# Editing a minibinder against a Thermaceae outer membrane protein

Target sequence: MKRFSLFALLAAGLTLLTPQLAQNKNVATRIGFVDANALVQAHPDYKKVQEVQAQAKKELSPLEERLKPLDQKVRAGQATAKERQDYEALAKSYQDTLKKWQERQDAVLKPILEEVDQAIAKVAKAQGFAVVMSRQVAAQSGLVVYADDDTDLTQAVIRELKR

Starting binder, 82 residues: MSKIEEAKKEVEEVKKELKEKGKPVFLSLKQDKDGDIIIRFSESPDPKSPLGYFPNGVRFSKDEKDAALAFNKKVLDKLRRQ

In silico complex, binder last:
Amino acid sequence: MKRFSLFALLAAGLTLLTPQLAQNKNVATRIGFVDANALVQAHPDYKKVQEVQAQAKKELSPLEERLKPLDQKVRAGQATAKERQDYEALAKSYQDTLKKWQERQDAVLKPILEEVDQAIAKVAKAQGFAVVMSRQVAAQSGLVVYADDDTDLTQAVIRELKR
Amino acid sequence: MSKIEEAKKEVEEVKKELKEKGKPVFLSLKQDKDGDIIIRFSESPDPKSPLGYFPNGVRFSKDEKDAALAFNKKVLDKLRRQ
Repeated sequence: MKRFSLFALLAAGLTLLTPQLAQNKNVATRIGFVDANALVQAHPDYKKVQEVQAQAKKELSPLEERLKPLDQKVRAGQATAKERQDYEALAKSYQDTLKKWQERQDAVLKPILEEVDQAIAKVAKAQGFAVVMSRQVAAQSGLVVYADDDTDLTQAVIRELKR
Repeated sequence: MSKIEEAKKEVEEVKKELKEKGKPVFLSLKQDKDGDIIIRFSESPDPKSPLGYFPNGVRFSKDEKDAALAFNKKVLDKLRRQ
């Protein structure tokens, strides 16, 4: 018989799964937490993400600056025919540039996230945690956060990432 | 078709639906070689950084499969209501 964790209760919405957790097997599902941003930032290749974001900003910022006044005029119904043509061309250039850099960022992040996932899994198994949840997800789910260093796996996972 | 594969198919359907509505999201459900289930999703982009997605994530051990499927369903239902 599988037991639902306290996290699964919150993730399942308003259904109260607490009675199911109180089953007589006397096995508590342990939930660990990680600071997901800290894990990604601790990865040795995180600088590659920063480089992609910096180059994206260099290309997107000029387009954003040119788009702002045209977007205001178009939304107010005050753009000339030329201004509408300029807006449409700039908006397409912006979207194409954004897609290019999103794909480049995803390519760099994917292997980082895979290694983060592997490190989380290794630490969770070694320390007996059935579920590991980012602290951001826990906060959004309405969990009451208590200070218990035994459930925060962030530093252990960072050490695993650096081996 | 297993329940995990049904869930993966539903994840791809929701991603397609939201992309067609102009609301692309980062969303994945994976099962690793040990049977553990990893669900990652982004809830909101940073409005000041168009590249600022960092996917939220939850890892479930293989013994918590039912909890993982319930969590995935709730995430999908929430995303569809936006």

All structures and outcomes here are computed predictions, untested by experiment.

## F71R

Binder Phe71, in the second helix, rests against target Val137. Is the F71R mutant predicted to bind more weakly or more strongly than the starting design?

Far more weakly, most likely, so the start remains the running best. The mutant cannot be placed reliably on the target. A charged arginine probably suits this hydrophobic spot poorly.

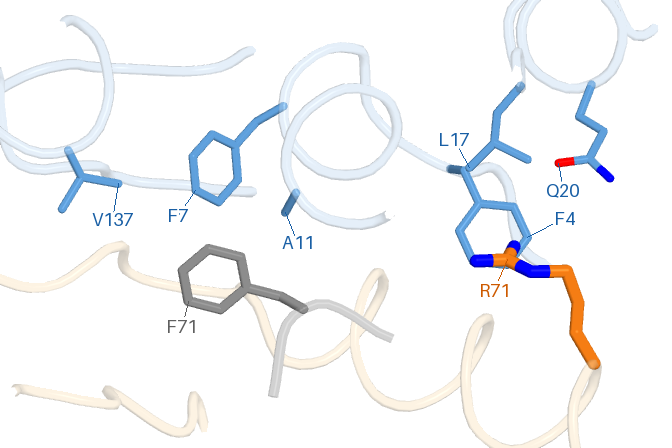
F71R overlaid on the earlier pose near target Phe4 and Val137, with the old side chain gray, the new one orange and target residues blue. Here and below, any dashes link polar atoms that lie close in one sampled model; the text follows the consensus of the predictions, so the two can differ.

## Y53F+G57L

Binder loop residue Tyr53 grazes target Gln105 and Leu109, while Gly57, in the third strand, forms a backbone hydrogen bond with target Ser134. After Y53F+G57L, is the binder expected to attach better?

Yes, it is predicted to, and both edits carry forward. The binder repositions, with Leu57 keeping the backbone bond and reaching target Ile120, while Phe53 makes no lasting contact. The added hydrophobic contact may explain the gain, though neither edit is tested alone.

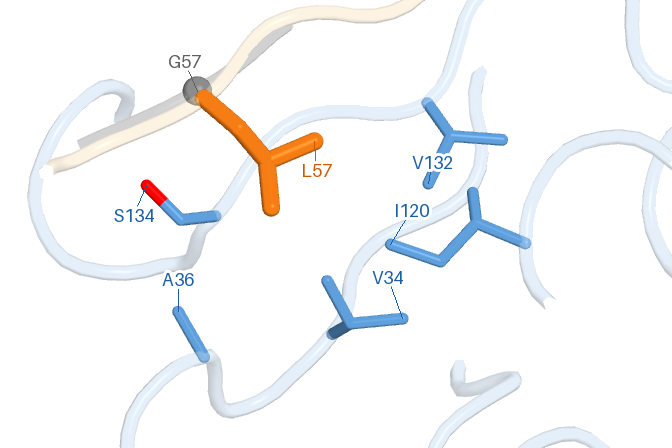
G57L near target Ile120 and Ser134.

## R59Y

Binder Arg59, also in the third strand, touches target Ala124 and Val132 and hydrogen-bonds to the backbone of Phe129, Ala130 and Val132. What affinity change is expected for R59Y?

An increase, making this the running best. Tyr59 keeps the backbone pairing with target Val132 and lies against Ile120, Ala121, Ala124, Val131 and Val132. A ring likely suits this nonpolar patch, and it removes a positive charge near target Lys125, which gains a salt bridge to binder Asp32.

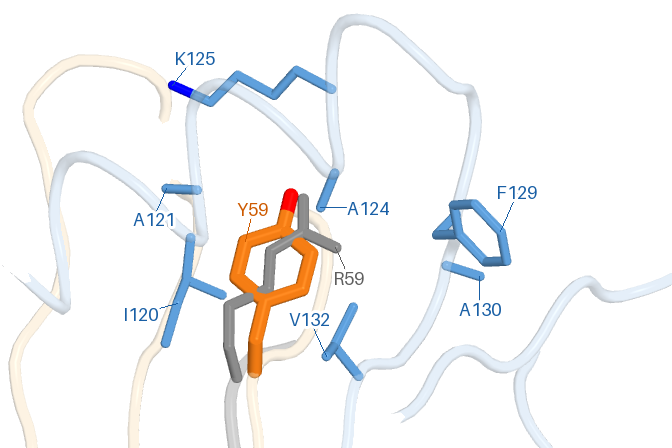
R59Y among target Ile120, Ala121, Ala124 and Val132.

## P50L+L51E

In a binder loop, Pro50 touches target Leu98, and Leu51 nestles among target Gln53, Ala56, Trp101 and Gln102. Is P50L+L51E a better or worse candidate to order than the running best?

Much worse, with a steep predicted drop in binding. No dependable bound arrangement emerges. Burying glutamate or losing proline's rigidity could each be responsible.

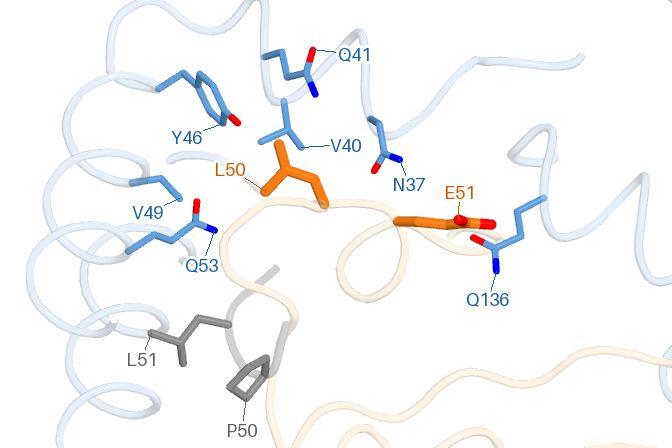
P50L+L51E overlaid on the earlier pose near target Val40, Val49 and Gln53.

## P24F+F41W

Binder loop residue Pro24 has no lasting target contact, and Phe41, in the second strand, meets target Val137. What does P24F+F41W do to complex formation?

It is predicted to leave it about the same, and the edits are set aside. Neither new ring settles against the target, so Phe41's contact with target Val137 may be dispensable here.

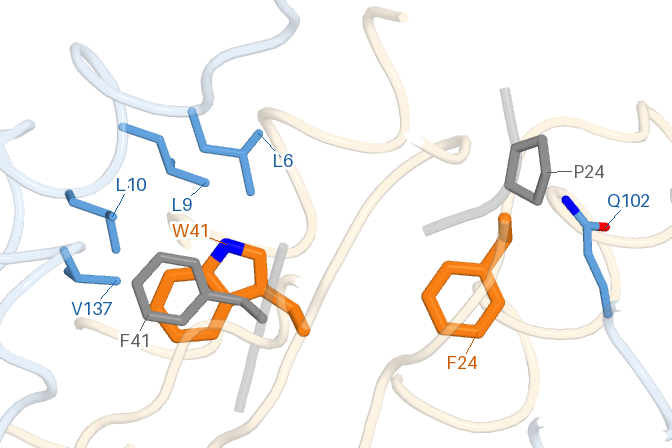
P24F+F41W with target Leu6, Gln102 and Val137.

## E64G

Binder Glu64, in the loop after the third strand, leans on target Ala130. Would E64G be expected to bind more weakly or more strongly than the running best?

Far more weakly, most likely, so Glu64 stays. The contact vanishes, the binder moves, and its Tyr59 leaves target Ile120. Glycine may loosen the loop that supports the paired strand.

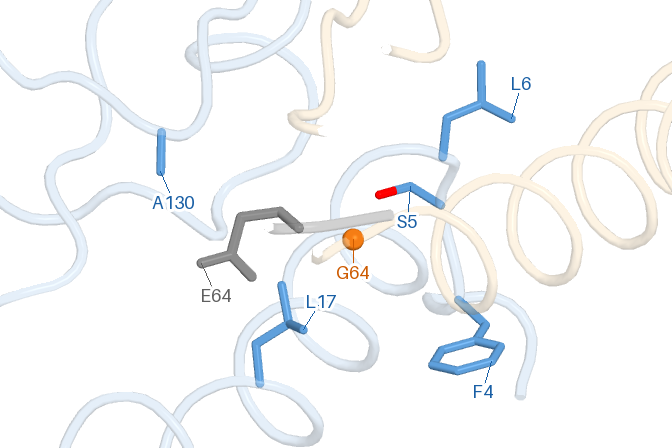
E64G near target Leu17 and Ala130.

## F26Y+G52T

Binder Phe26, in the first strand, has no consistent target partner, and loop residue Gly52 only brushes target Gln53. Does F26Y+G52T improve predicted attachment?

No, it is modelled about as before, and neither edit is kept. Tyr26 reaches target Leu113 and Thr52 finds no partner. The added contact brings no evident benefit.

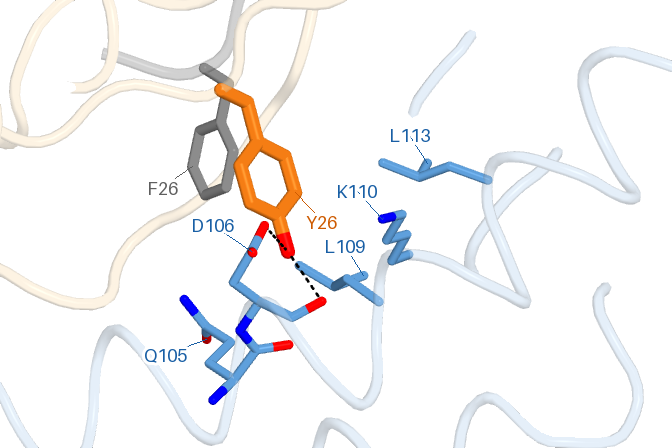
F26Y near target Leu109 and Leu113.

## E64K

This edit reverses the charge of binder Glu64, beside target Ala130. What is the expected affinity change?

None to speak of, so the running best stands. Lys64 still touches target Ala130. Given the glycine result, having a side chain here seems to matter more than its charge.

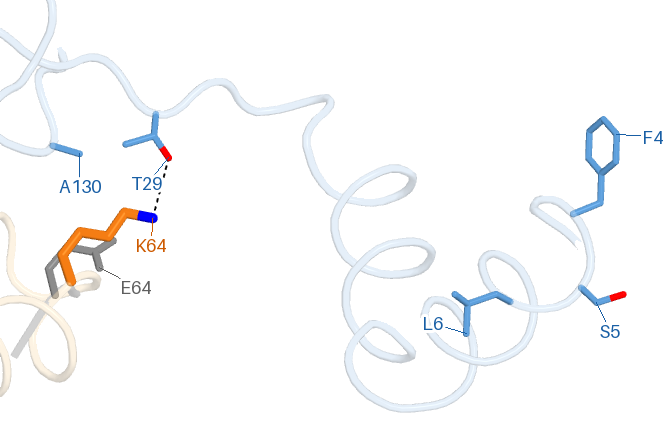
E64K near target Thr29 and Ala130.

## D34E

Binder Asp34, in a loop, forms a salt bridge with target Lys125. If D34E were ordered, would it be expected to bind better or worse than the running best?

Neither, by prediction, and Asp34 stays. Glu34 makes the same bridge, presumably because the flexible lysine accommodates a longer acid.

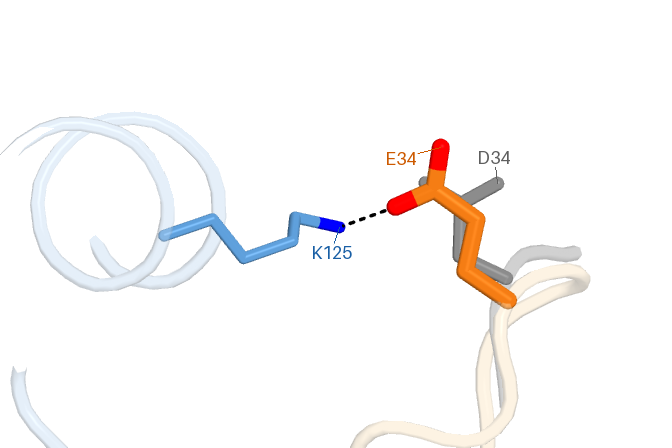
D34E beside target Lys125.

## F53Y+S61N

Binder Phe53 skims target Gln105, and loop residue Ser61 touches target Ala130 and pairs with its backbone. How does F53Y+S61N affect complex formation?

It is predicted to be essentially unaffected, and the mutant is left behind. Tyr53 holds no contact, while Asn61 preserves both interactions. A backbone bond can plausibly survive such a side-chain swap.

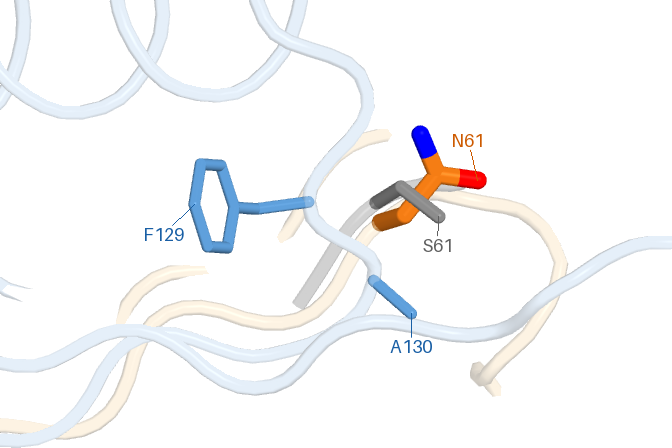
S61N beside target Phe129 and Ala130.

## P24F+F26I+K78E

Binder Pro24, Phe26 and, in the second helix, Lys78 all lack persistent target contacts. Is P24F+F26I+K78E predicted to bind more weakly or more strongly than the running best?

More strongly, most likely, and all three edits carry forward. Phe24 meets target Gln102, Ile26 meets Leu113, and Glu78 grazes Phe4 and Ser5. Binder Pro55 also reaches target Ala36 and Asn37. The broader contact surface may help, but no single edit can be credited.

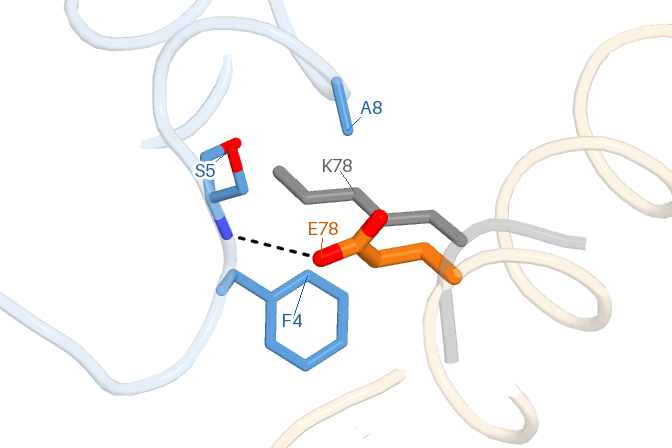
K78E near target Phe4, Ser5 and Ala8.

## D36E+V58A

Binder Asp36, in the second strand, forms a salt bridge with target Lys125, and Val58, in the third, sits against target Met133. Is the binder expected to attach better after D36E+V58A?

No, it is predicted to attach far less well, so both edits are dropped. Glu36 still touches target Lys125, but its bridge is gone, as is that of binder Asp32. Ala58 scarcely reaches target Met133. Lost charge pairing, lost hydrophobic bulk or both could be the cause.

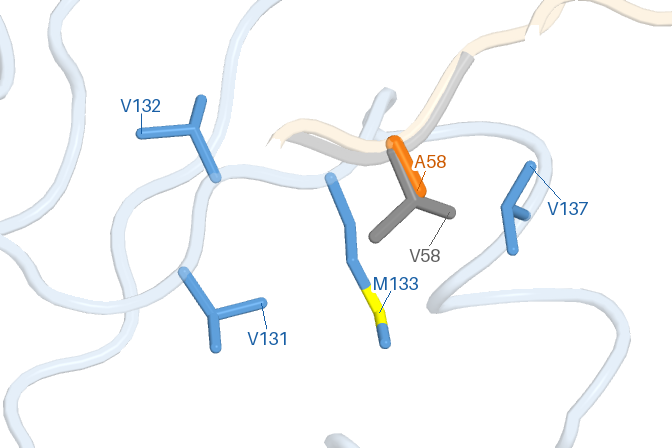
V58A near target Val132 and Met133.

## F24D+Y59R

Binder Phe24 lies against target Gln102, and Tyr59 covers target Ala121, Ala124, Val131 and Val132. What affinity change is expected for F24D+Y59R?

A large decrease, leaving the running best in place. Asp24 hardly contacts target Gln102, and Arg59 bonds to the target backbone but gives up Ala121 and Val131. This fits the earlier preference for tyrosine, though Asp24 may contribute.

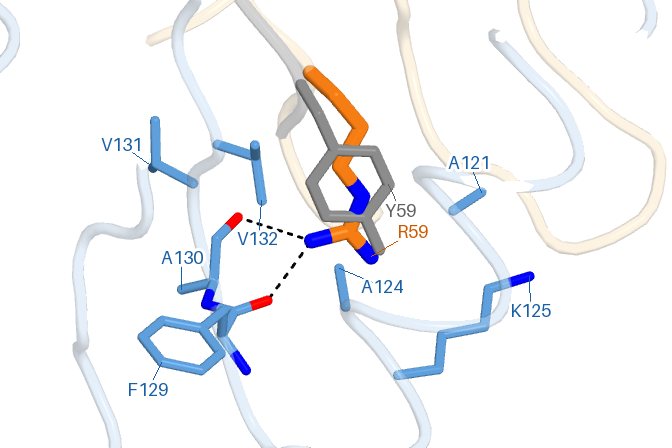
Y59R among target Ala121, Ala124, Lys125 and Val131.

## D34T+L79E

Binder Asp34 pairs with target Lys125, while Leu79, in the second helix, touches target Phe4. Is D34T+L79E a better or worse one to order?

Much worse; modelled binding falls sharply, and the edits are discarded. Thr34 offers target Lys125 only a hydrogen bond, Glu79 loses target Phe4, and the binder sits differently. Either the missing salt bridge or the missing hydrophobic contact could account for this.

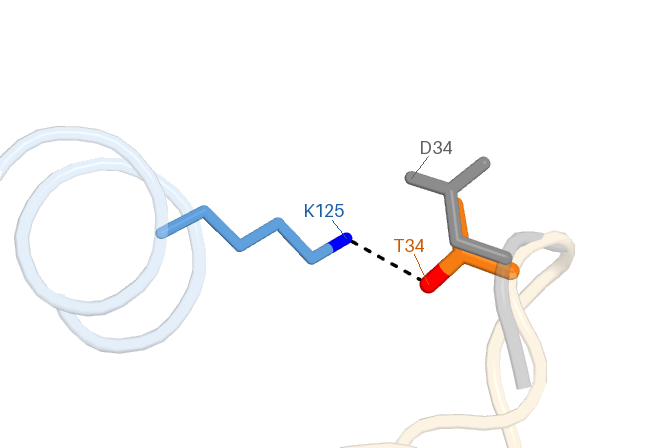
D34T beside target Lys125.

## F54L+N56H+E64Q

Binder loop residue Phe54 lightly contacts target Asn37 and Gln136, Asn56 in the third strand touches target Val137, and Glu64 meets target Ala130. What does F54L+N56H+E64Q do to complex formation?

Little change is predicted, so the running best holds. Leu54 finds no partner, His56 adds target Phe7 and Gln136, and Gln64 keeps target Ala130 while hydrogen-bonding to Gln20. The extra contacts do not account for the flat result.

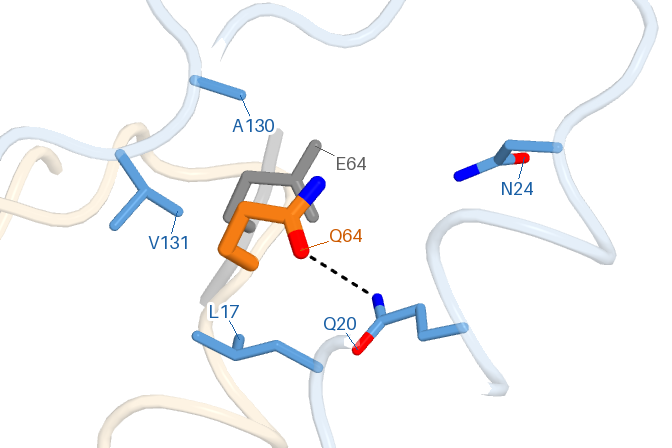
E64Q near target Gln20 and Ala130.

## E78D

Binder Glu78 makes only glancing contact with target Phe4 and Ser5. Would E78D be expected to bind more weakly or more strongly than the running best?

Probably neither; the two are predicted to be roughly equal, and Glu78 stays. The shorter acid loses that contact, which apparently contributes little.

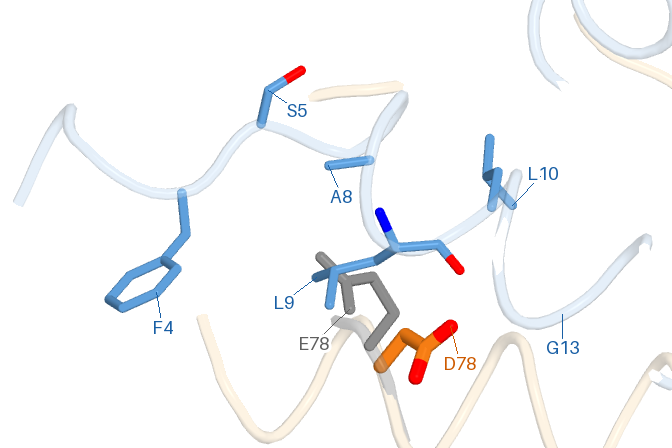
E78D near target Phe4 and Ser5.

## F53K+Y59R

Binder Phe53 now rests on target Gln105 and Leu109, and Tyr59 on the target patch around Ala121 and Val131. Is F53K+Y59R expected to make the binder attach better?

No, predicted attachment is far poorer, and neither edit is kept. Lys53 loses both contacts and approaches the like charge of target Arg3, while Arg59 again gives up target Ala121 and Val131. Both edits trade a ring for a positive charge, and either may hurt.

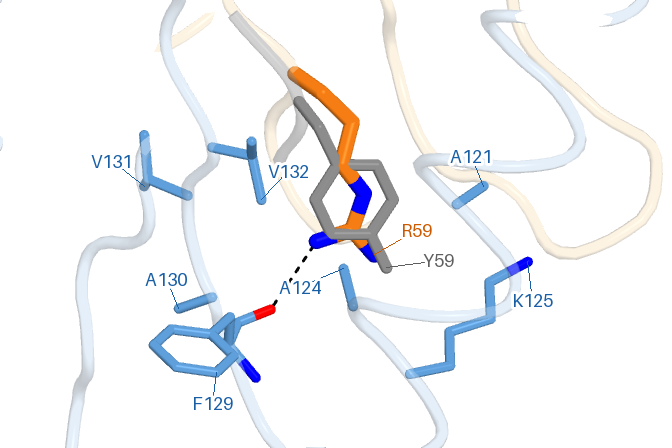
Y59R near target Ala121, Lys125 and Val131.

## What this target wants from a binder

The overall best is Y53F+G57L+R59Y+P24F+F26I+K78E, predicted to bind far better than the start through a confidently modelled interface.

Its sequence: MSKIEEAKKEVEEVKKELKEKGKFVILSLKQDKDGDIIIRFSESPDPKSPLGFFPNLVYFSKDEKDAALAFNKKVLDELRRQ

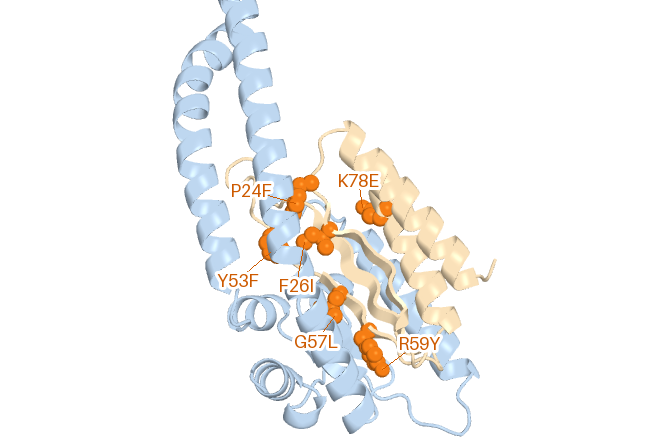
The whole final complex, with the target pale blue, the binder pale orange and the changed side chains as orange spheres.

The predictions favor a binder strand that pairs its backbone with target Ala130, Val132 and Ser134 and covers the neighbouring nonpolar surface. Binder Leu57 meets target Ile120, Val58 meets Met133, and Tyr59 meets Ala121, Ala124 and Val131. Tyrosine over arginine at 59 is the one gain traced to a single edit.

They also favor acids at binder positions 32, 34 and 36 around target Lys125, with aspartate or glutamate serving at 34. Hydrophobic binder residues extend the interface: Phe24 at target Gln102, Ile26 at Leu113, Leu51 at Trp101, Phe53 at Leu109 and Leu79 at Phe4. Their individual contributions remain unresolved.

The clearest things to avoid are arginine at binder position 59 or 71 and glycine at 64, where long side chains of either charge are tolerated. Charges at 24, 51, 53 or 79, and the edits P50L, D34T, D36E and V58A, also call for caution, although each appears only alongside another edit in a mutant predicted to bind much more weakly.